Mutating a minibinder against a PqqD family protein

The target is a PqqD family protein of the HPr-rel-A system from Neptunomonas qingdaonensis: MCLINMVDDSSSVFYSSVINMSTALVSIFDDMAVVHEPECDKVRVLSKSVVTVLDYLNRGNKAEDQMLELIGKYCLSLSVHEKNQDESKAYLQHLIEQGIIKKLHDSL

The starting binder has 89 residues: MKEEEEELIKEFEKENSGFIQALKNIYLEIVKKGNYERAKNFLRQVLRNFIKQIILNEGREELKEEGLEILIEKLYEYLLEKFEKELKQ

Predicted starting complex, target first:
């Protein structure tokens, strides 16, 4: 039925990396990284945990539940089965506000 | 001229050697691609961002914007000279 496809599309929110990790120059120091995007000449200093999450996003956009799991695991050290995702949601919003992750809508 | 600025630069270098090495690695990669102006812009930009973050974290907001930019520029010139000496080997 066409409604099944529309429900999947209309309810899906995906996230992508603003940084193209395939072309970025990355140098690690302690628990941090210097990340330079040569095409736009931007530089950021990010935690290694955030870089790990961006590497996952570089392989494919992630749905919100996948994003919250990644952030909880790598950025907040939460167990896989923890139901309280409020911290992960706040952290995700922080990364979006910093312009590191962007929220996508399926339609465009 | 200012001995306090020289001491701040030496202390920064001692406390942030890993960060400085990370900057050197990326700086040299950009220079290898033949884009010296971008390498310099990269260095200035990242130093400004990092130093402003340190000032906020350590609560040293008493530094005026003008004084902060002077310190950033002096550190930039110091590191640029060091990185360029290594290129000449």
């Amino acid at each position: 039925m066409c409604l099944i496809n529309m429900v999947d599309d209309s309810s899906s929110v995906f996230y992508s990396s603003v940084i193209n990790m395939s072309t970025a120059l990355v140098s690690i120091f302690d628990d941090m990284a210097v990340v330079h995007e040569p095409e736009c000449d931007k530089v950021r200093v990010l935690s290694k945990s955030v870089v790990t999450v961006l590497d996952y996003l570089n392989r494919g956009n992630k749905a919100e539940d996948q994003m919250l799991e990644l952030i909880g695991k790598y950025c907040l050290s939460l167990s896989v089965h923890e139901k309280n995702q409020d911290e992960s949601k706040a952290y995700l919003q922080h990364l979006i506000e910093q312009g590191i992750i962007k929220k996508l809508h399926d339609s465009l | 001229m200012k001995e306090e600025e020289e001491e701040l630069i030496k202390e920064f270098e001692k406390e942030n050697s890993g960060f400085i090495q990370a900057l050197k690695n990326i700086y040299l990669e950009i220079v290898k691609k033949g884009n010296y102006e971008r390498a310099k812009n990269f260095l200035r930009q990242v130093l400004r961002n990092f130093i402003k973050q340190i000032i906020l974290n350590e609560g040293r907001e008493e530094l005026k914007e003008e004084g902060l930019e002077i310190l950033i520029e002096k550190l930039y010139e110091y590191l640029l000279e060091k990185f360029e000496k290594e290129l000449k080997q």

The site is mostly strand, with target Leu25, Ser27, Phe29, Val34, His36, Asp41, Val43 and Val45 among its residues, plus Pro38 in a loop. The binder meets it with helices 1 and 2. None of these binders has been made or assayed, so every structure and binding effect is a prediction. Each candidate is built on the baseline, the best design so far, and compared with it.

1. Problem: Does tyrosine in place of binder Glu29 make the binder stick better? Solution: No, predicted binding is far worse. Glu29, on helix 1, only grazes target Leu25, and with tyrosine the complex cannot be modelled reliably. A rigid ring may be hard to accommodate at this edge, though the original contact says little about why. The baseline stays.

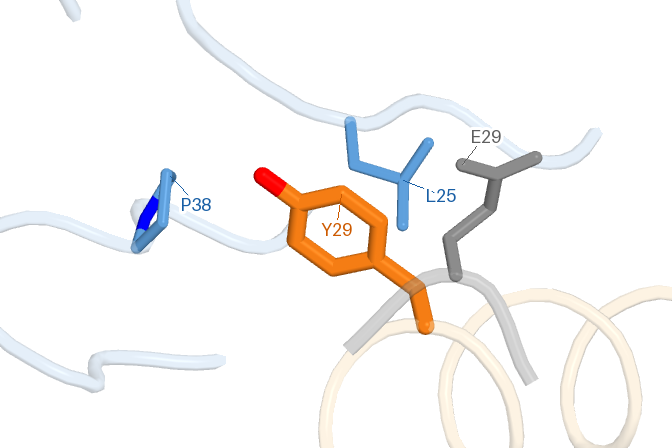
Tyrosine in place of binder Glu29 near target Leu25 and Pro38, with the old side chain gray, the new one orange and target residues blue. These views use one predicted model apiece and draw its polar contacts as dashes; the text counts only contacts that most of the models share.

2. Problem: Say what leucine in place of binder Ala22, with lysine in place of Asn25, does to the interaction. Solution: It loosens the predicted interaction greatly. On helix 1, Ala22 sits against target Ser27 and Phe29, while Asn25 hydrogen-bonds to Ser27. The candidate has no dependable binding arrangement. Larger side chains could crowd this patch, but either mutation might be responsible, and both are dropped.

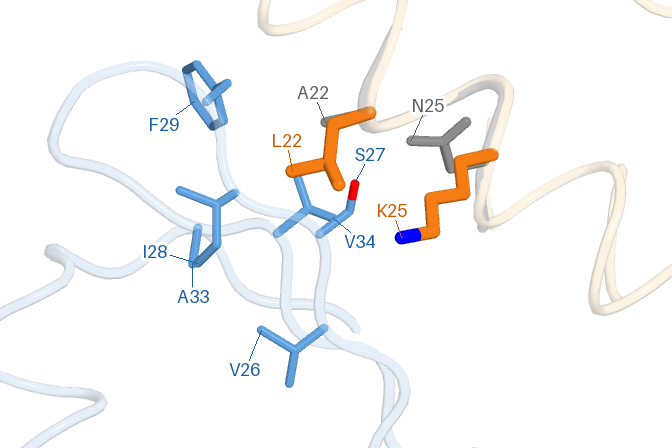
Binder Leu22 and Lys25 overlaid on the baseline pose, near target Ser27, Phe29 and Val34.

3. Problem: Categorise serine in place of binder Asn25, with leucine in place of Asn41: affinity-enhancing, affinity-reducing or affinity-neutral. Solution: Affinity-neutral, as modelled. The shorter serine gives up the hydrogen bond to target Ser27, while Leu41 on helix 2 makes fuller contact with target Asp41. Binder Arg38 gains a salt bridge to Asp41, and binder Gln45 loses its backbone hydrogen bond and packing with target Val43. Gains and losses may cancel. The baseline is unchanged.

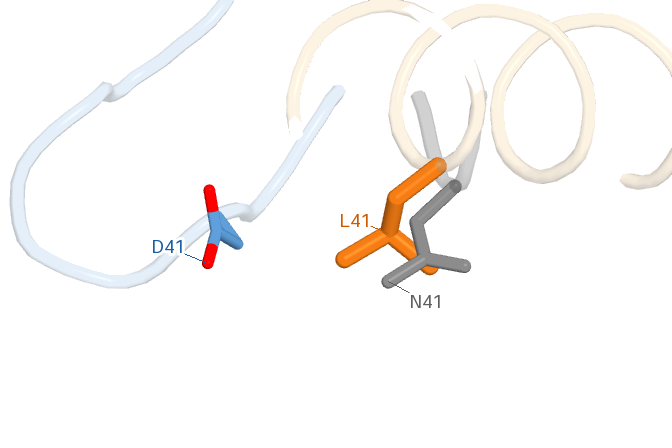
Leucine in place of binder Asn41, beside target Asp41.

4. Problem: Would alanine in place of binder Ile55 help or hurt? Solution: Neither, really, in the prediction. This helix 2 position makes no lasting contact with the target in either form, so trimming it probably costs the interface little. Ile55 stays.

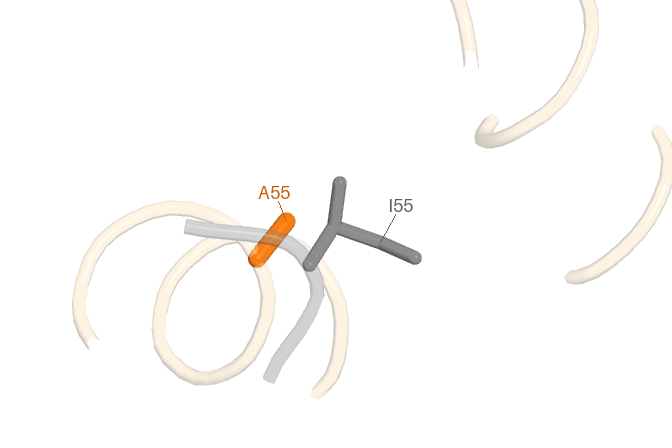
Alanine in place of binder Ile55, with no target residue near enough to draw.

5. Problem: Does tyrosine in place of binder Phe50, with alanine in place of Ile72, make the binder stick better? Solution: Yes, it improves predicted binding. Phe50 on helix 2 only brushes target Phe29, whereas Tyr50 rests against target Val45. Position 72, on helix 3, has no persistent target contact before or after. The new packing is a plausible cause, but an indirect effect of Ala72 cannot be excluded. Both enter the baseline.

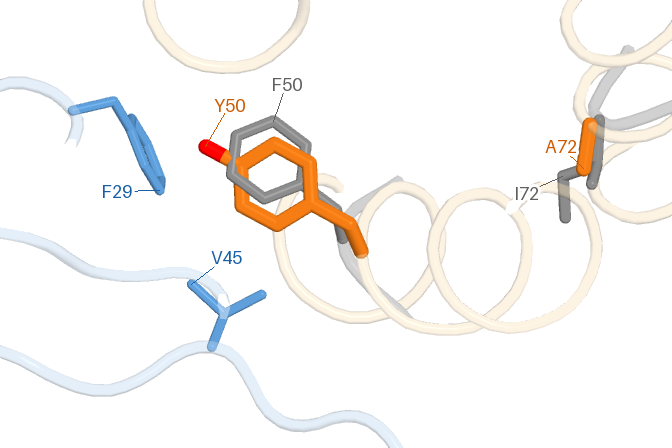
The mutations to binder Tyr50 and Ala72, shown with target Phe29 and Val45.

6. Problem: Say what valine in place of binder Phe42 does to the interaction. Solution: It greatly weakens the computed interaction. From helix 2, the Phe42 ring covers target Val34, His36 and Val43, and with valine no convincing complex emerges. Valine is hydrophobic too, but probably too short to span these residues, and it is less suited to a helix. Phe42 is retained.

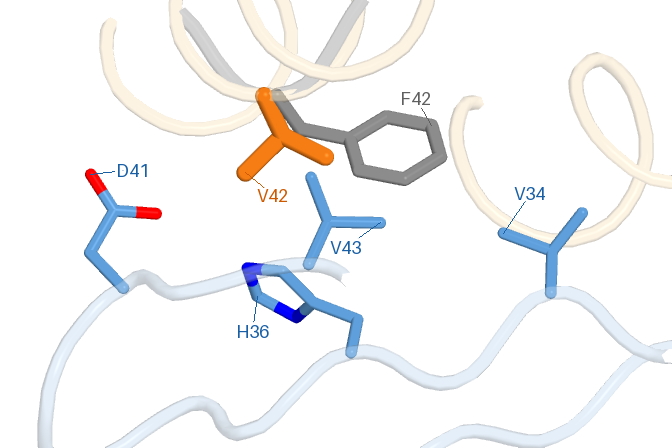
Binder Val42 overlaid on the baseline pose, near target Val34, His36 and Val43.

7. Problem: How would you categorise leucine in place of binder Phe19, with aspartate in place of Glu29? Solution: Strongly affinity-reducing, by prediction. Phe19 on helix 1 lies against target Phe29 and Val34, and Glu29 skims target Leu25. The candidate's placement on the target is uncertain. Losing the aromatic ring could matter, as could shortening the acidic side chain, and this pair cannot separate the two. Neither is kept.

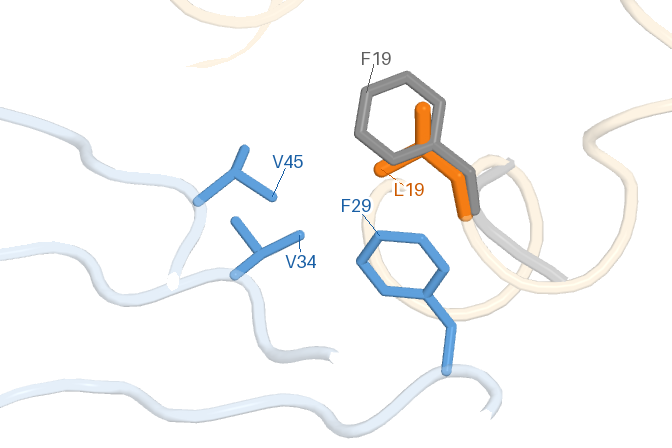
Binder Leu19 overlaid on the baseline pose, near target Phe29, Val34 and Val45.

8. Problem: Would arginine in place of binder Lys33 help or hurt? Solution: It is predicted to help. Lys33 on helix 1 lightly touches target Leu25, and arginine lightly touches both Leu25 and Thr23. It keeps the positive charge while offering a longer side chain with a broader tip, but such faint contacts do not fully explain the gain. Arg33 joins the baseline.

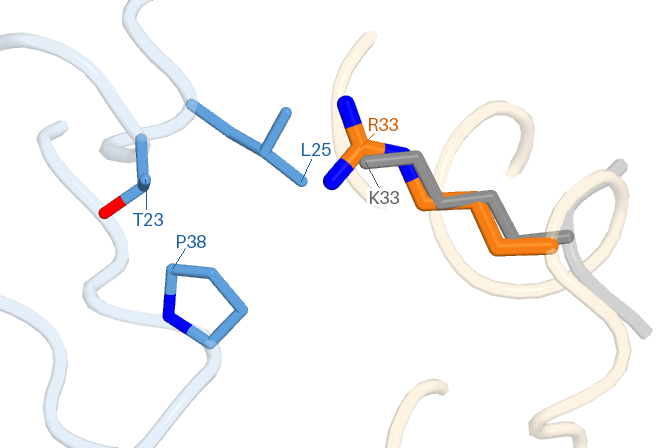
Arginine in place of binder Lys33, near target Thr23, Leu25 and Pro38.

9. Problem: Does methionine in place of binder Arg33 make the binder stick better? Solution: No, computed binding becomes much worse. Methionine presses against target Leu25 more fully than arginine does, but binder Glu29 and Ile30, which both lean on Leu25 in the current baseline, lose that contact. It may displace its neighbours, suggesting that a charged residue at the rim suits this position better than a competing hydrophobic one. Arg33 remains.

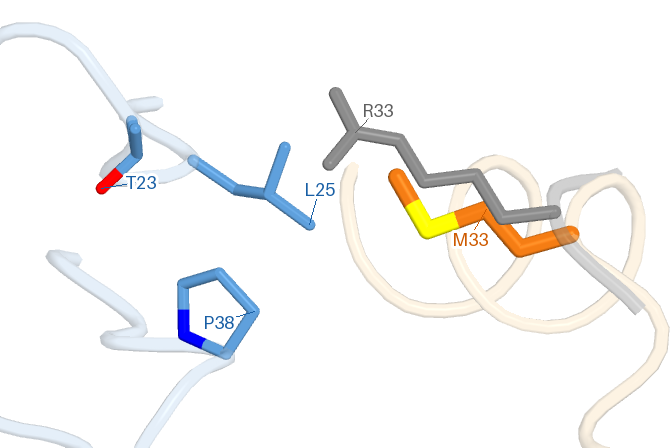
Methionine in place of binder Arg33, near target Thr23, Leu25 and Pro38.

10. Problem: Say what lysine in place of binder Arg38 does to the interaction. Solution: Nothing notable; the modelled interaction holds. Arg38 on helix 2 lies along target His36 and Asp41 and hydrogen-bonds to the backbone of Pro38. Lysine keeps that bond and the Asp41 contact, adds a salt bridge to Asp41 and loses the His36 packing. The exchange appears roughly even, and the baseline stands.

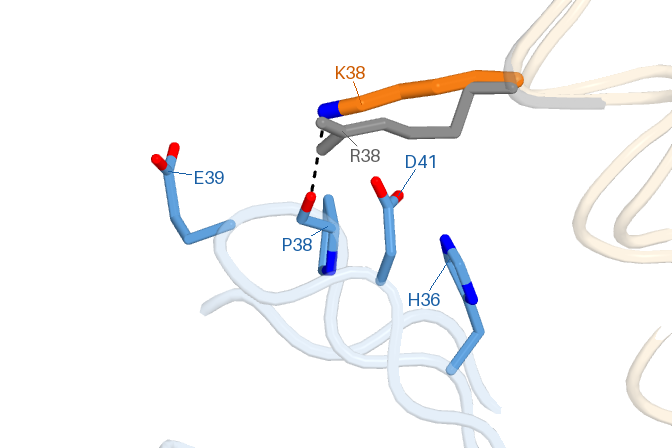
Lysine in place of binder Arg38, near target His36, Pro38 and Asp41.

11. Problem: Categorise threonine in place of binder Ile26 by its effect on affinity. Solution: Affinity-reducing, by a large computed margin. Ile26 on helix 1 nestles among target Leu25, Ser27, Val34 and His36, and the threonine candidate cannot be placed with confidence. Threonine keeps the branched shape but is smaller and carries a hydroxyl, probably a poor substitute in this largely nonpolar spot. Ile26 is kept.

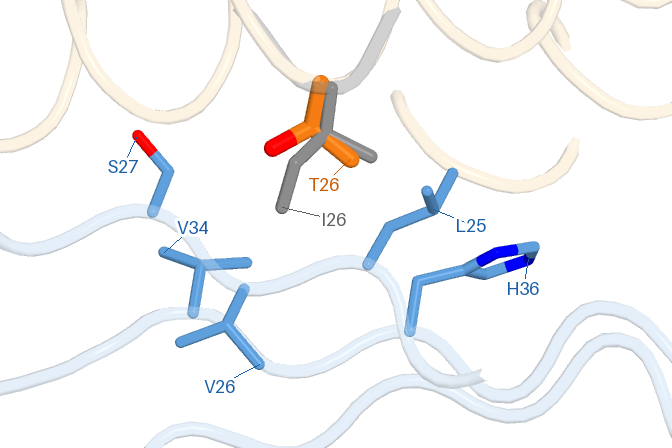
Binder Thr26 overlaid on the baseline pose, near target Leu25, Ser27, Val34 and His36.

12. Problem: Would tyrosine in place of binder Phe19 help or hurt? Solution: It is expected to hurt. The ring still meets target Phe29 and Val34, and binder Asn41 gains a hydrogen bond to target Asp41, but binder Tyr50 loses its contact with target Val45. The added hydroxyl may disturb the packing in this hydrophobic corner. The baseline keeps Phe19.

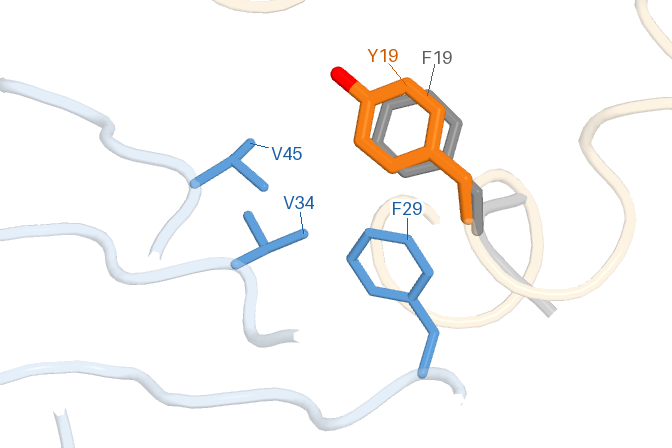
Tyrosine in place of binder Phe19, near target Phe29, Val34 and Val45.

13. Problem: On the baseline that now carries Arg33, does leucine in place of binder Phe19, with aspartate in place of Glu29, improve binding? Solution: No, predicted binding is again far worse. Here Glu29 rests on target Leu25, and Phe19 still meets target Phe29 and Val34. The candidate yields no trustworthy complex, so Arg33 does not rescue the pair. Which mutation matters more remains open, and both are discarded.

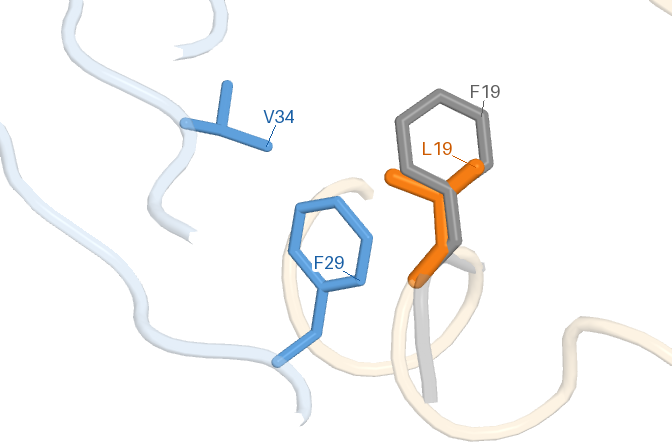
Binder Leu19 overlaid on the baseline pose, beside target Phe29 and Val34.

14. Problem: Say what tryptophan in place of binder Phe19, with alanine in place of Arg38, does to the interaction. Solution: It loosens the modelled interaction severely, leaving no reliable pose. Tryptophan may be too bulky for the space beside target Phe29 and Val34, while alanine is probably too short to replace the arginine's contacts with target His36, Pro38 and Asp41. Either could account for the loss. The baseline holds.

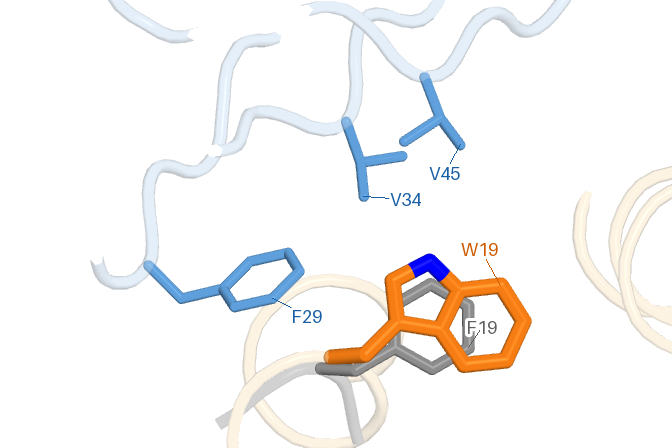
Binder Trp19 overlaid on the baseline pose, near target Phe29, Val34 and Val45.

15. Problem: How would you categorise methionine in place of binder Arg38? Solution: Affinity-enhancing, as predicted. Methionine gives up the hydrogen bond to the backbone of target Pro38 and instead lies against Pro38 as well as His36 and Asp41. Binder Ile26 loses its His36 contact, yet the design comes out ahead. Together with the neutral lysine result, this suggests that a long side chain that packs well matters more here than charge. Met38 enters the baseline.

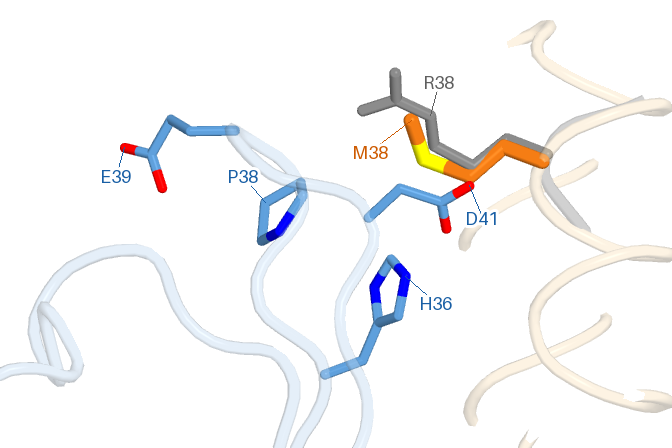
Methionine in place of binder Arg38, near target His36, Pro38 and Asp41.

16. Problem: Would leucine in place of binder Ile30, with alanine in place of Lys88, help or hurt? Solution: Neither, according to the prediction. Leucine on helix 1 meets target Leu25 and His36 just as isoleucine does, and position 88 on helix 3 has no sustained target contact either way. Neither mutation is carried forward.

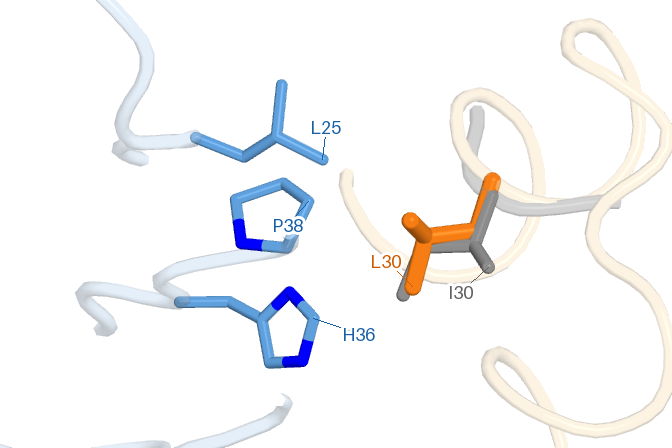
Leucine in place of binder Ile30, near target Leu25, His36 and Pro38.

17. Problem: Does leucine in place of binder Ile30, on its own, make the binder stick better? Solution: No, predicted binding stays roughly where it was. The contacts with target Leu25 and His36 persist, so this spot seems to accept either branching pattern. It also suggests that Ala88 masks no effect in the previous candidate. Ile30 stays.

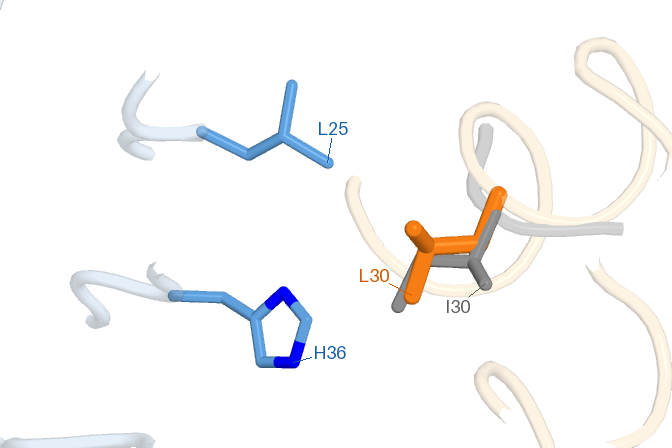
Leucine in place of binder Ile30, beside target Leu25 and His36.

The best design overall is candidate 15, which carries Arg33, Met38, Tyr50 and Ala72. It is predicted to bind far better than the starting binder, with a confidently modelled interface.

Its sequence is: MKEEEEELIKEFEKENSGFIQALKNIYLEIVKRGNYEMAKNFLRQVLRNYIKQIILNEGREELKEEGLEILAEKLYEYLLEKFEKELKQ

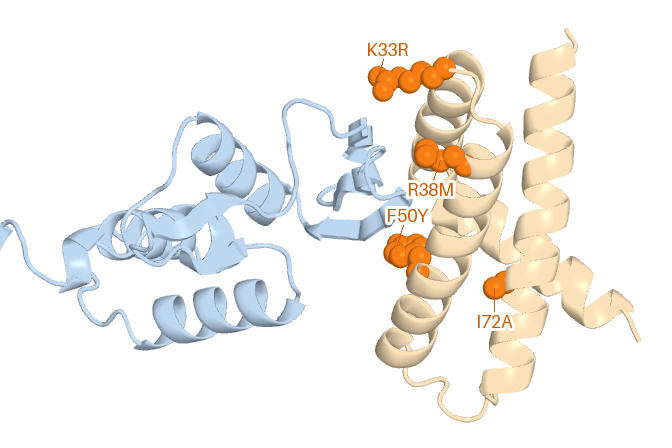
The whole final complex, with the target pale blue, the binder pale orange and side chains that differ from the start as orange spheres.

For this target, the predictions favor a hydrophobic face laid across the strands. Binder Phe42 supplies a large ring over target Val34, His36 and Val43, and Ile26 a nonpolar side chain among target Leu25, Ser27 and Val34. Phe19 suits target Phe29 and Val34 better than tyrosine does. Tyr50, introduced together with Ala72, reaches target Phe29 and Val45. Binder Leu23 and Val46 fill out the face, and Gln45 hydrogen-bonds to the backbone of target Asp41 and Val43, though none of these three is mutated here.

Around the edges, the predictions favor methionine at binder position 38, arginine at 33, and either isoleucine or leucine at 30. They argue against shrinking Phe42, making position 26 smaller and polar, or placing tyrosine at 29 or methionine at 33. Enlarging Ala22 and Asn25 together is also disfavored, as are the paired mutations that put leucine or tryptophan at 19. Extra salt bridges to target Asp41 come with no net predicted gain, so preserving the hydrophobic fit looks like the better priority.